Designing a nanobody against a halobacterial HNH endonuclease motif protein

How does a binder grip a surface crowded with carboxylates? Acidic side chains are well satisfied by water, and a partner that covers them must replace the interactions it takes away. That is the problem at this site on an HNH endonuclease signature motif containing protein from Halobacteria, where helices and loops mix glutamate and aspartate with some arginines and nonpolar residues. All structures and binding outcomes here are computed, and none is measured.

Target sequence: MSAEFRRAVFERFEHRCPLSGIEHADLLTVSHILSRADHQQLAEDIENVVLLDWTHHVAFDAGLWTFDESGRIWLNPEFETASESLQRSLTGRHGEKVEELSLVADEHIEQHNAALDWWPPR

Starting nanobody: QVQLQESGGGLVQAGGSLRLSCAAAGRTSSIYAMGWFRQAPGKEREFVGTMLRGTGYTYYADSVKGRFIISRDNAKNTVYLQMNSLKPEDTAVYYCAAQLKARSPRKDYDYWGQGTQVTVSS

The predicted pose of the binder on its target:
Amino acid sequence: MSAEFRRAVFERFEHRCPLSGIEHADLLTVSHILSRADHQQLAEDIENVVLLDWTHHVAFDAGLWTFDESGRIWLNPEFETASESLQRSLTGRHGEKVEELSLVADEHIEQHNAALDWWPPR
Amino acid sequence: QVQLQESGGGLVQAGGSLRLSCAAAGRTSSIYAMGWFRQAPGKEREFVGTMLRGTGYTYYADSVKGRFIISRDNAKNTVYLQMNSLKPEDTAVYYCAAQLKARSPRKDYDYWGQGTQVTVSS
Repeated sequence: MSAEFRRAVFERFEHRCPLSGIEHADLLTVSHILSRADHQQLAEDIENVVLLDWTHHVAFDAGLWTFDESGRIWLNPEFETASESLQRSLTGRHGEKVEELSLVADEHIEQHNAALDWWPPR
Repeated sequence: QVQLQESGGGLVQAGGSLRLSCAAAGRTSSIYAMGWFRQAPGKEREFVGTMLRGTGYTYYADSVKGRFIISRDNAKNTVYLQMNSLKPEDTAVYYCAAQLKARSPRKDYDYWGQGTQVTVSS
């Protein structure tokens, strides 16, 4: 990933994770909606990425949460946590719109969601 | 308030090159991205490419990728569209546009120039 692209992603998301608010660059990663391994043509497409802290990134990759075209958060119905901090930043926000998530192109998040075994939610 | 002025259009033979300029004036510090669109007679305006002002990251339509290059001169608040390997189907009025905040690079631009004609003869 080019340094120019990484800086563009950070600027687009105001240098923070839109879920946790974490802004320390070492705790943030560029999360691809459609993976680089399977979609090399989208590896530096600025509409195929979200800036996330590592916890939310790993949770997204594991299929524990996603979002829709309007930026609304959806939780895997089998995902449960006793962590108050994770409840505040993620599981307690089920159904909430997060405006920054709408920066992802509709077609990318739609294709991602179609591959989740719990999508669409009941 | 942002004003955009295109220049550099003209007649060129297929296979040739042409460079367009777009000078921005007014509140140029508020610009997030400056992009290029084109409209051929009887067709809808289509996205050509854009450059994010802060980083210089560029994003192009597939039809021009590898042939067109956006560059900038920040001292003059000017972006350029270098068009190489021109084809008759590149014939159009070319418009410069500016976005004031992060949105899709392909649409929803806030300010527009008047356009400059590019004609590619076979």

Numbering runs sequentially along each chain and follows no antibody scheme. Substitutions are always in the binder. Each variant is made from, and compared with, the reference, meaning the best design so far.

1. Does Y59F improve predicted recognition of the target? In CDR2, Y59 lies against target D45 and hydrogen-bonds to it. Result: No, predicted recognition worsens, and Y59 stays. The variant has no reliable bound structure to inspect. Phenylalanine keeps the ring but lacks the hydroxyl, which suggests that this acidic loop needs a hydrogen-bond donor.

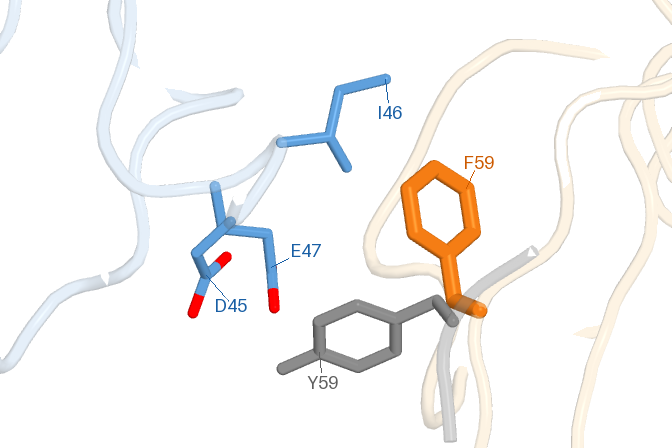
Y59F beside target D45, I46 and E47, with the old side chain in gray, the new one in orange and target residues in blue. Throughout, dashed lines are the polar contacts of just the one model drawn; the text counts only contacts that most of the models share.

2. What impact does L52F have on predicted binding strength? L52, also in CDR2, only grazes target A8 and I46. Result: Predicted binding strength falls sharply, so L52 is kept. No convincing complex emerges. Light contact need not mean spare room, and a rigid ring may crowd the interface or distort the loop.

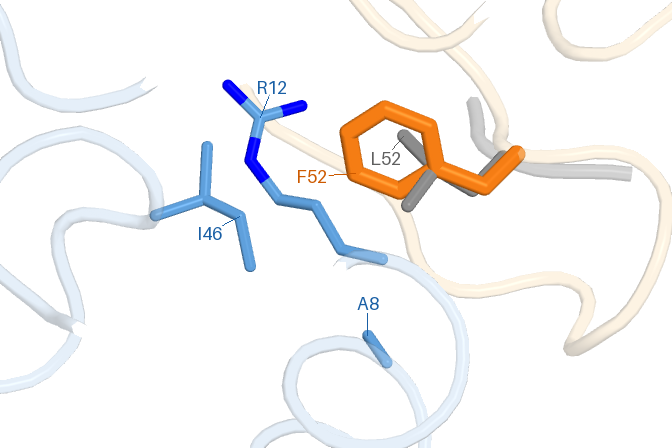
L52F with target A8, R12 and I46.

3. What does A102F do to modelled binding? A102, in CDR3, just brushes target R12 and L103. Result: It severely impairs modelled binding and is dropped. The binder can no longer be placed with confidence. Perhaps only a small side chain fits this close to the target's helices.

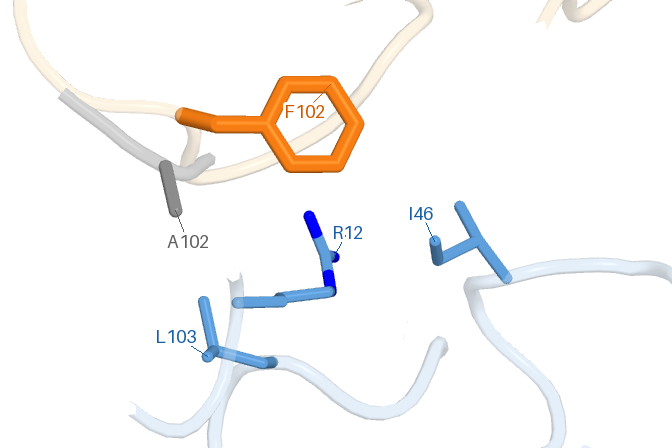
A102F, laid onto the earlier design's pose, with target R12, I46 and L103.

4. Could Y57R boost predicted affinity? Y57 in CDR2 rests on target E4, F5, A8 and I46. It hydrogen-bonds to the backbone of target E44 and I46, and through its own backbone to target E4. Result: No, predicted affinity drops steeply, and Y57 remains. The binding mode becomes uncertain. Arginine might seem suited to an acidic target, but it probably cannot replace a ring that covers a nonpolar patch while presenting a hydroxyl to the backbone.

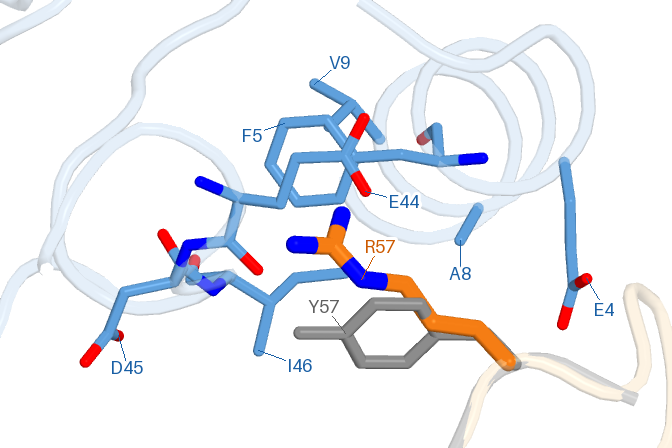
Y57R, laid onto the earlier design's pose, with target E4, F5, A8, E44 and I46 among the residues drawn.

5. With T58E, is modelled binding tightened or loosened? T58 in CDR2 makes only glancing contact with target E4. Result: Seemingly neither; the prediction is about level and the reference stands. E58 has no lasting contact with the target, so its charge presumably stays in water.

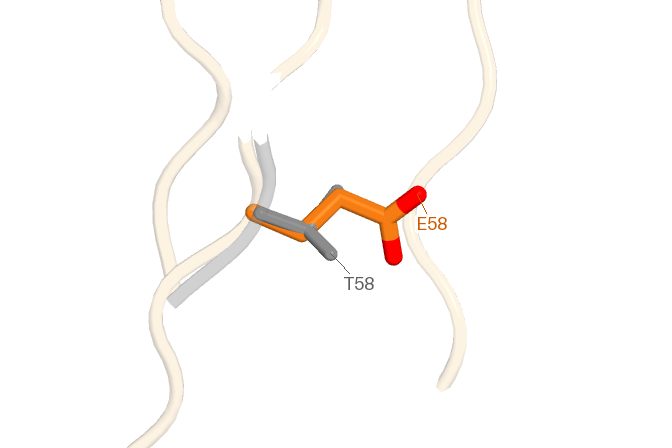
T58E, with no target residue near enough to draw.

6. Before G54K goes on an order sheet, is it expected to hurt binding? G54 in CDR2 scarcely reaches target E11. Result: No, it is predicted to help, and this variant becomes the reference. K54 lies against target E11, although binder Y57 loses its backbone hydrogen bond to target E4. The likely benefit is a side chain that supplies contact where glycine offers almost none.

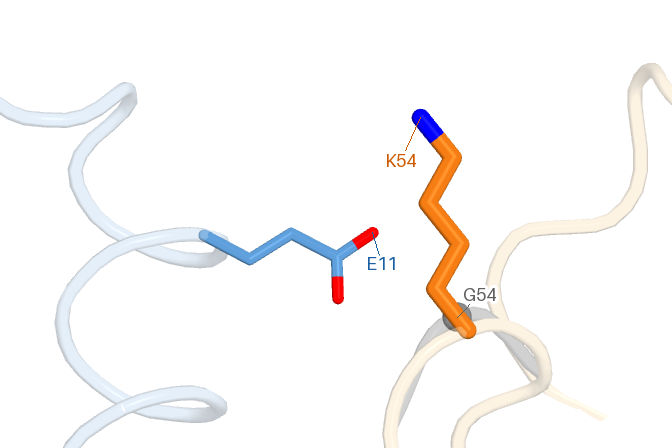
G54K with target E11.

7. Does S104R improve predicted recognition? S104 in CDR3 hydrogen-bonds to target E47. Result: Yes, predicted recognition improves, and R104 joins K54 in the reference. The arginine forms salt bridges with target E47 and D106 and packs against target L103 and A105. In the binder, Y59 gains a hydrogen bond to target E47, while R106 loses its salt bridge to target E107. Arginine's reach and broad charged tip probably let it link two acidic parts of the site.

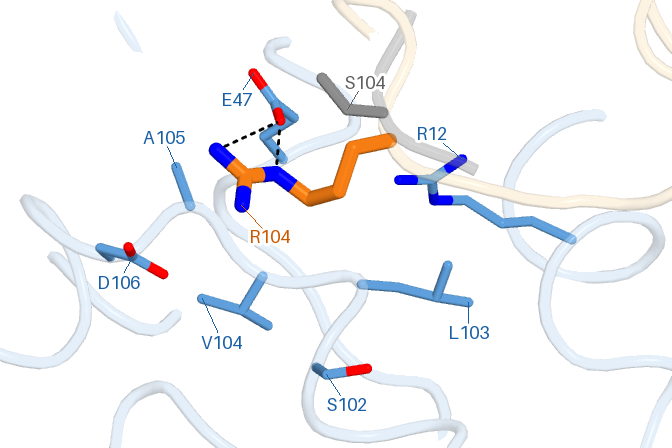
S104R with target E47, L103, A105, D106 and their neighbours.

8. What impact does P105L have on predicted binding strength? P105 in CDR3 sits against target I46 and E47. Result: Predicted binding strength increases greatly, and L105 is carried forward. Its backbone hydrogen-bonds to target E47. Binder Y32, in CDR1, gains packing and a hydrogen bond with target R12, and binder R104 reaches target V104, while binder L52 and Y57 lose packing on target A8 and E4, respectively. Proline has no backbone NH and restricts the chain, so replacing it plausibly frees a donor and lets the loop settle.

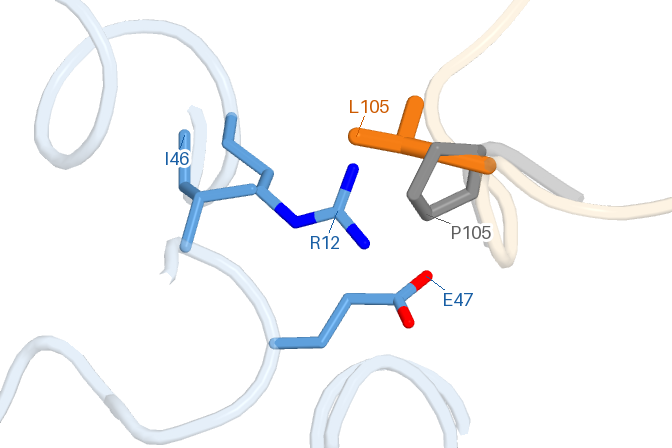
P105L with target R12, I46 and E47.

9. What does L105R do to modelled binding? L105 holds target E47 through that backbone hydrogen bond. Result: It badly impairs modelled binding, so leucine stays. No dependable complex is obtained. Arginine also has a backbone NH, so the side chain must matter too; a charge may be unwelcome near target I46 and R12.

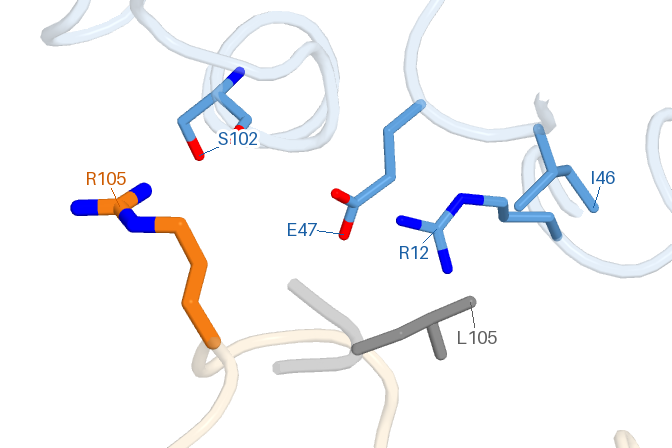
L105R, laid onto the earlier design's pose, with target R12, I46, E47 and S102.

10. Could R106K boost predicted affinity? R106 in CDR3 now makes only slight contact with target E47. Result: No, predicted affinity decreases, and R106 is retained. K106 merely skims target E47 and E107. Binder R104 loses its salt bridge to target E47 and instead hydrogen-bonds to the backbone of target E69, S102 and V104. Even a swap that preserves charge may therefore cost something by unsettling a neighbour.

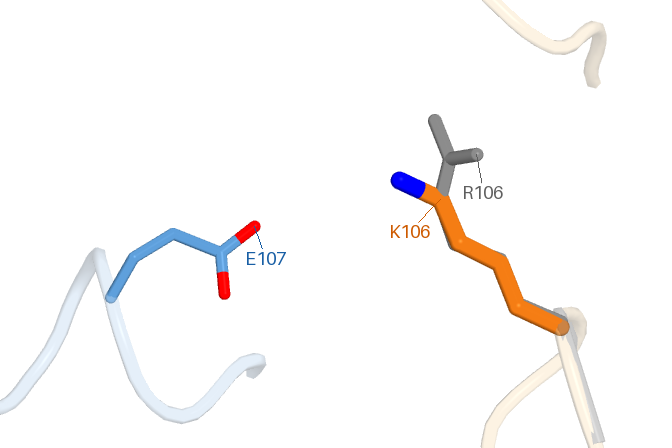
R106K with target E107.

11. With K54N, is modelled binding tightened or loosened? K54 in CDR2 leans on target E11. Result: Apparently neither; modelled binding is much the same, and K54 stays. N54 keeps the packing and adds a hydrogen bond to target E11, which binder Y32 no longer packs against. Since a neutral amide serves about as well as lysine, reaching this glutamate seems to matter more than carrying a charge.

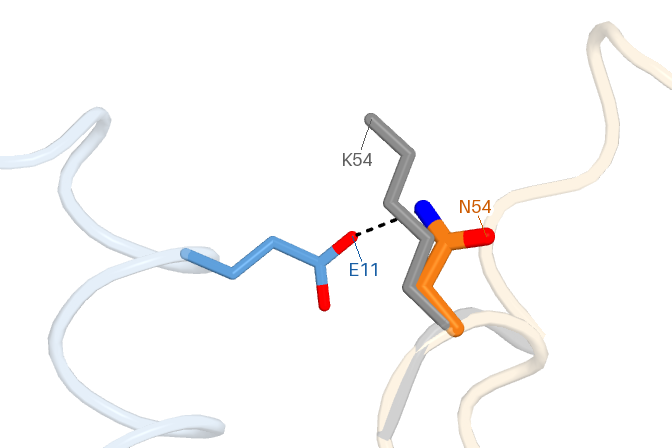
K54N with target E11.

12. Before ordering L105F, should we expect it to hurt binding? The steady contact of L105 is its backbone hydrogen bond to target E47. Result: No, it is predicted to be essentially neutral, and the reference keeps leucine. F105 preserves the bond and lies against target I46 and E47, and binder L52 regains contact with target A8. The position seems to accept a larger nonpolar group without profiting from it.

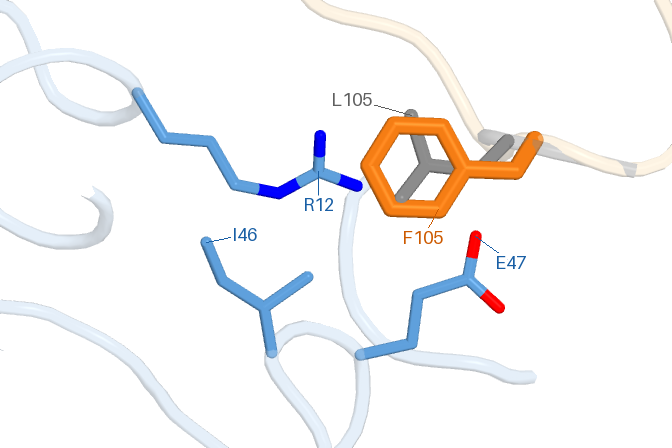
L105F with target R12, I46 and E47.

13. Does R103F improve predicted recognition? R103 in CDR3 uses its backbone to hydrogen-bond to target R12. Result: No, predicted recognition worsens greatly, and R103 is kept. The backbone bond survives, and binder K54 even gains a salt bridge to target E11. However, binder Y32, A102 and R104 lose packing on target E11, R12 and E47, respectively. Arginine may support the loop's shape or complement the target's overall negative charge, but the contacts do not settle the cause.

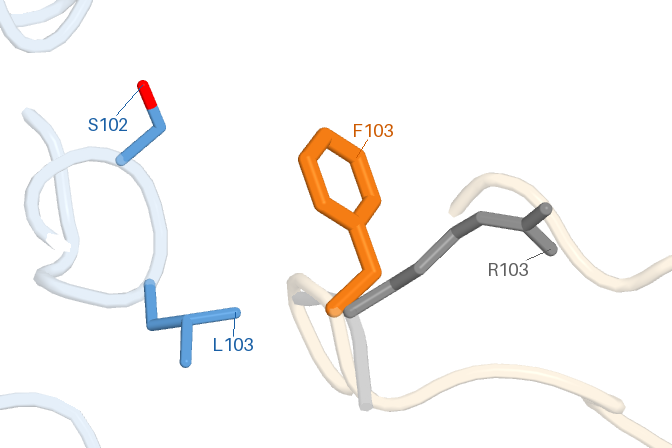
R103F with target S102 and L103.

14. What impact does S30D have on predicted binding strength? S30 in CDR1 has no consistent contact with the target. Result: Predicted binding strength is about unchanged, and the substitution is not adopted. D30 makes no steady contact either, so it is probably too far away to matter.

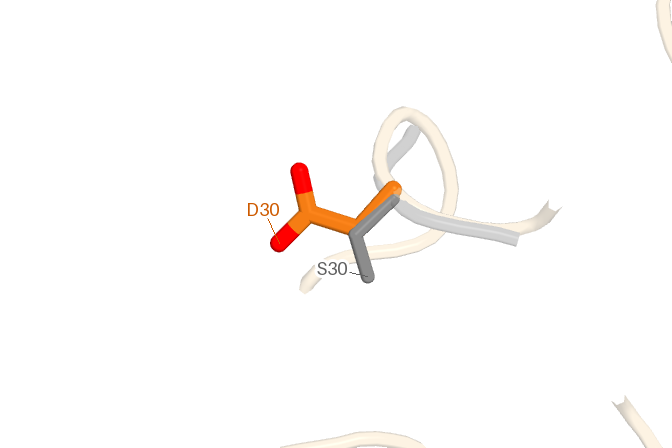
S30D, with no target residue within drawing range.

15. What does L105N do to modelled binding? Again the residue replaced is the CDR3 leucine whose backbone bonds to target E47. Result: It strongly impairs modelled binding, and leucine remains. The complex cannot be modelled with confidence. Asparagine is uncharged and near leucine in size, so polarity is the likely trouble. Together, the residues tried here point to a need for both a nonpolar side chain and the backbone NH or freedom that proline lacks.

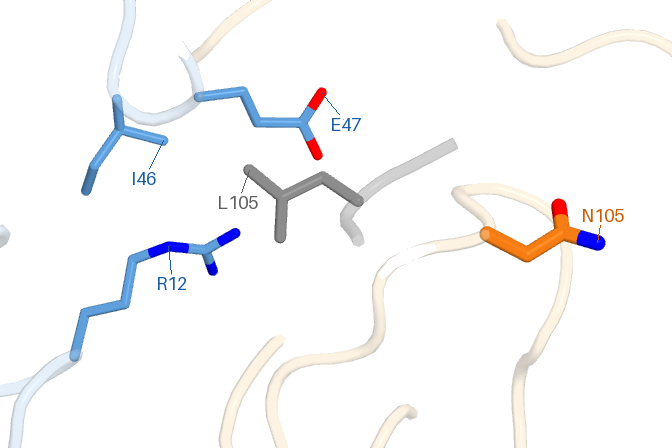
L105N, laid onto the earlier design's pose, with target R12, I46 and E47.

16. Could R104W boost predicted affinity? R104 in CDR3 forms salt bridges with target E47 and D106 and packs along target E47, L103, V104 and A105. Result: No, predicted affinity falls a long way, and arginine stays. W104 hydrogen-bonds to the backbone of target S102 and V104 and packs on target A105 and D106, but the salt bridges vanish. Binder Y32 loses packing on target E11 and R12, and binder Y59 loses its bond to target E47. Bulk apparently cannot replace the pairing with E47 that serine and arginine both provide.

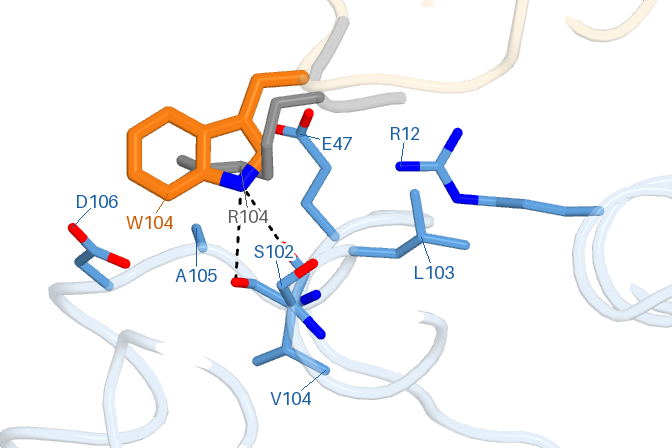
R104W with target E47, S102, V104, A105, D106 and their neighbours.

The best design overall is G54K/S104R/P105L. It is predicted to bind far better than the starting nanobody, with a confidently modelled interface.

Final sequence: QVQLQESGGGLVQAGGSLRLSCAAAGRTSSIYAMGWFRQAPGKEREFVGTMLRKTGYTYYADSVKGRFIISRDNAKNTVYLQMNSLKPEDTAVYYCAAQLKARRLRKDYDYWGQGTQVTVSS

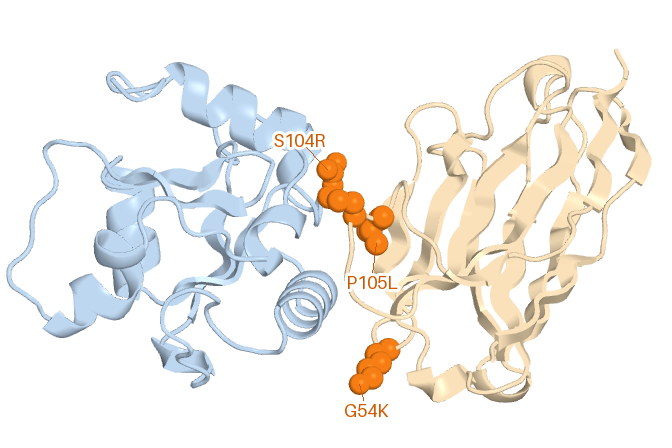
The whole final complex, with the target in pale blue, the binder in pale orange and the side chains changed by G54K/S104R/P105L as orange spheres.

What, then, does this target want? The predictions favor a binder that surrounds target E47 with partners: a salt bridge from R104, which also reaches target D106, a hydrogen bond from Y59, and a backbone bond from position 105, best filled by leucine or phenylalanine. They favor Y57 over the nonpolar patch of target F5, A8 and I46, and lysine or asparagine at 54 against target E11. Arginine is preferred at binder 103 and 106, although neither side chain has a strong direct contact in the final model. Binder Y32 on target E11 and R12, and binder T55 on target R7 and A8, complete the interface, but neither is varied here.

The predictions disfavor large aromatic rings at binder 52, 102, 103 and 104, polar or charged side chains at 105, and loss of the tyrosine at 57 or 59. Added acids at the peripheral positions 30 and 58 make little difference. Even on this acidic surface, extra positive charge is favored only where it can meet a carboxylate without displacing a nonpolar side chain that the fit depends on.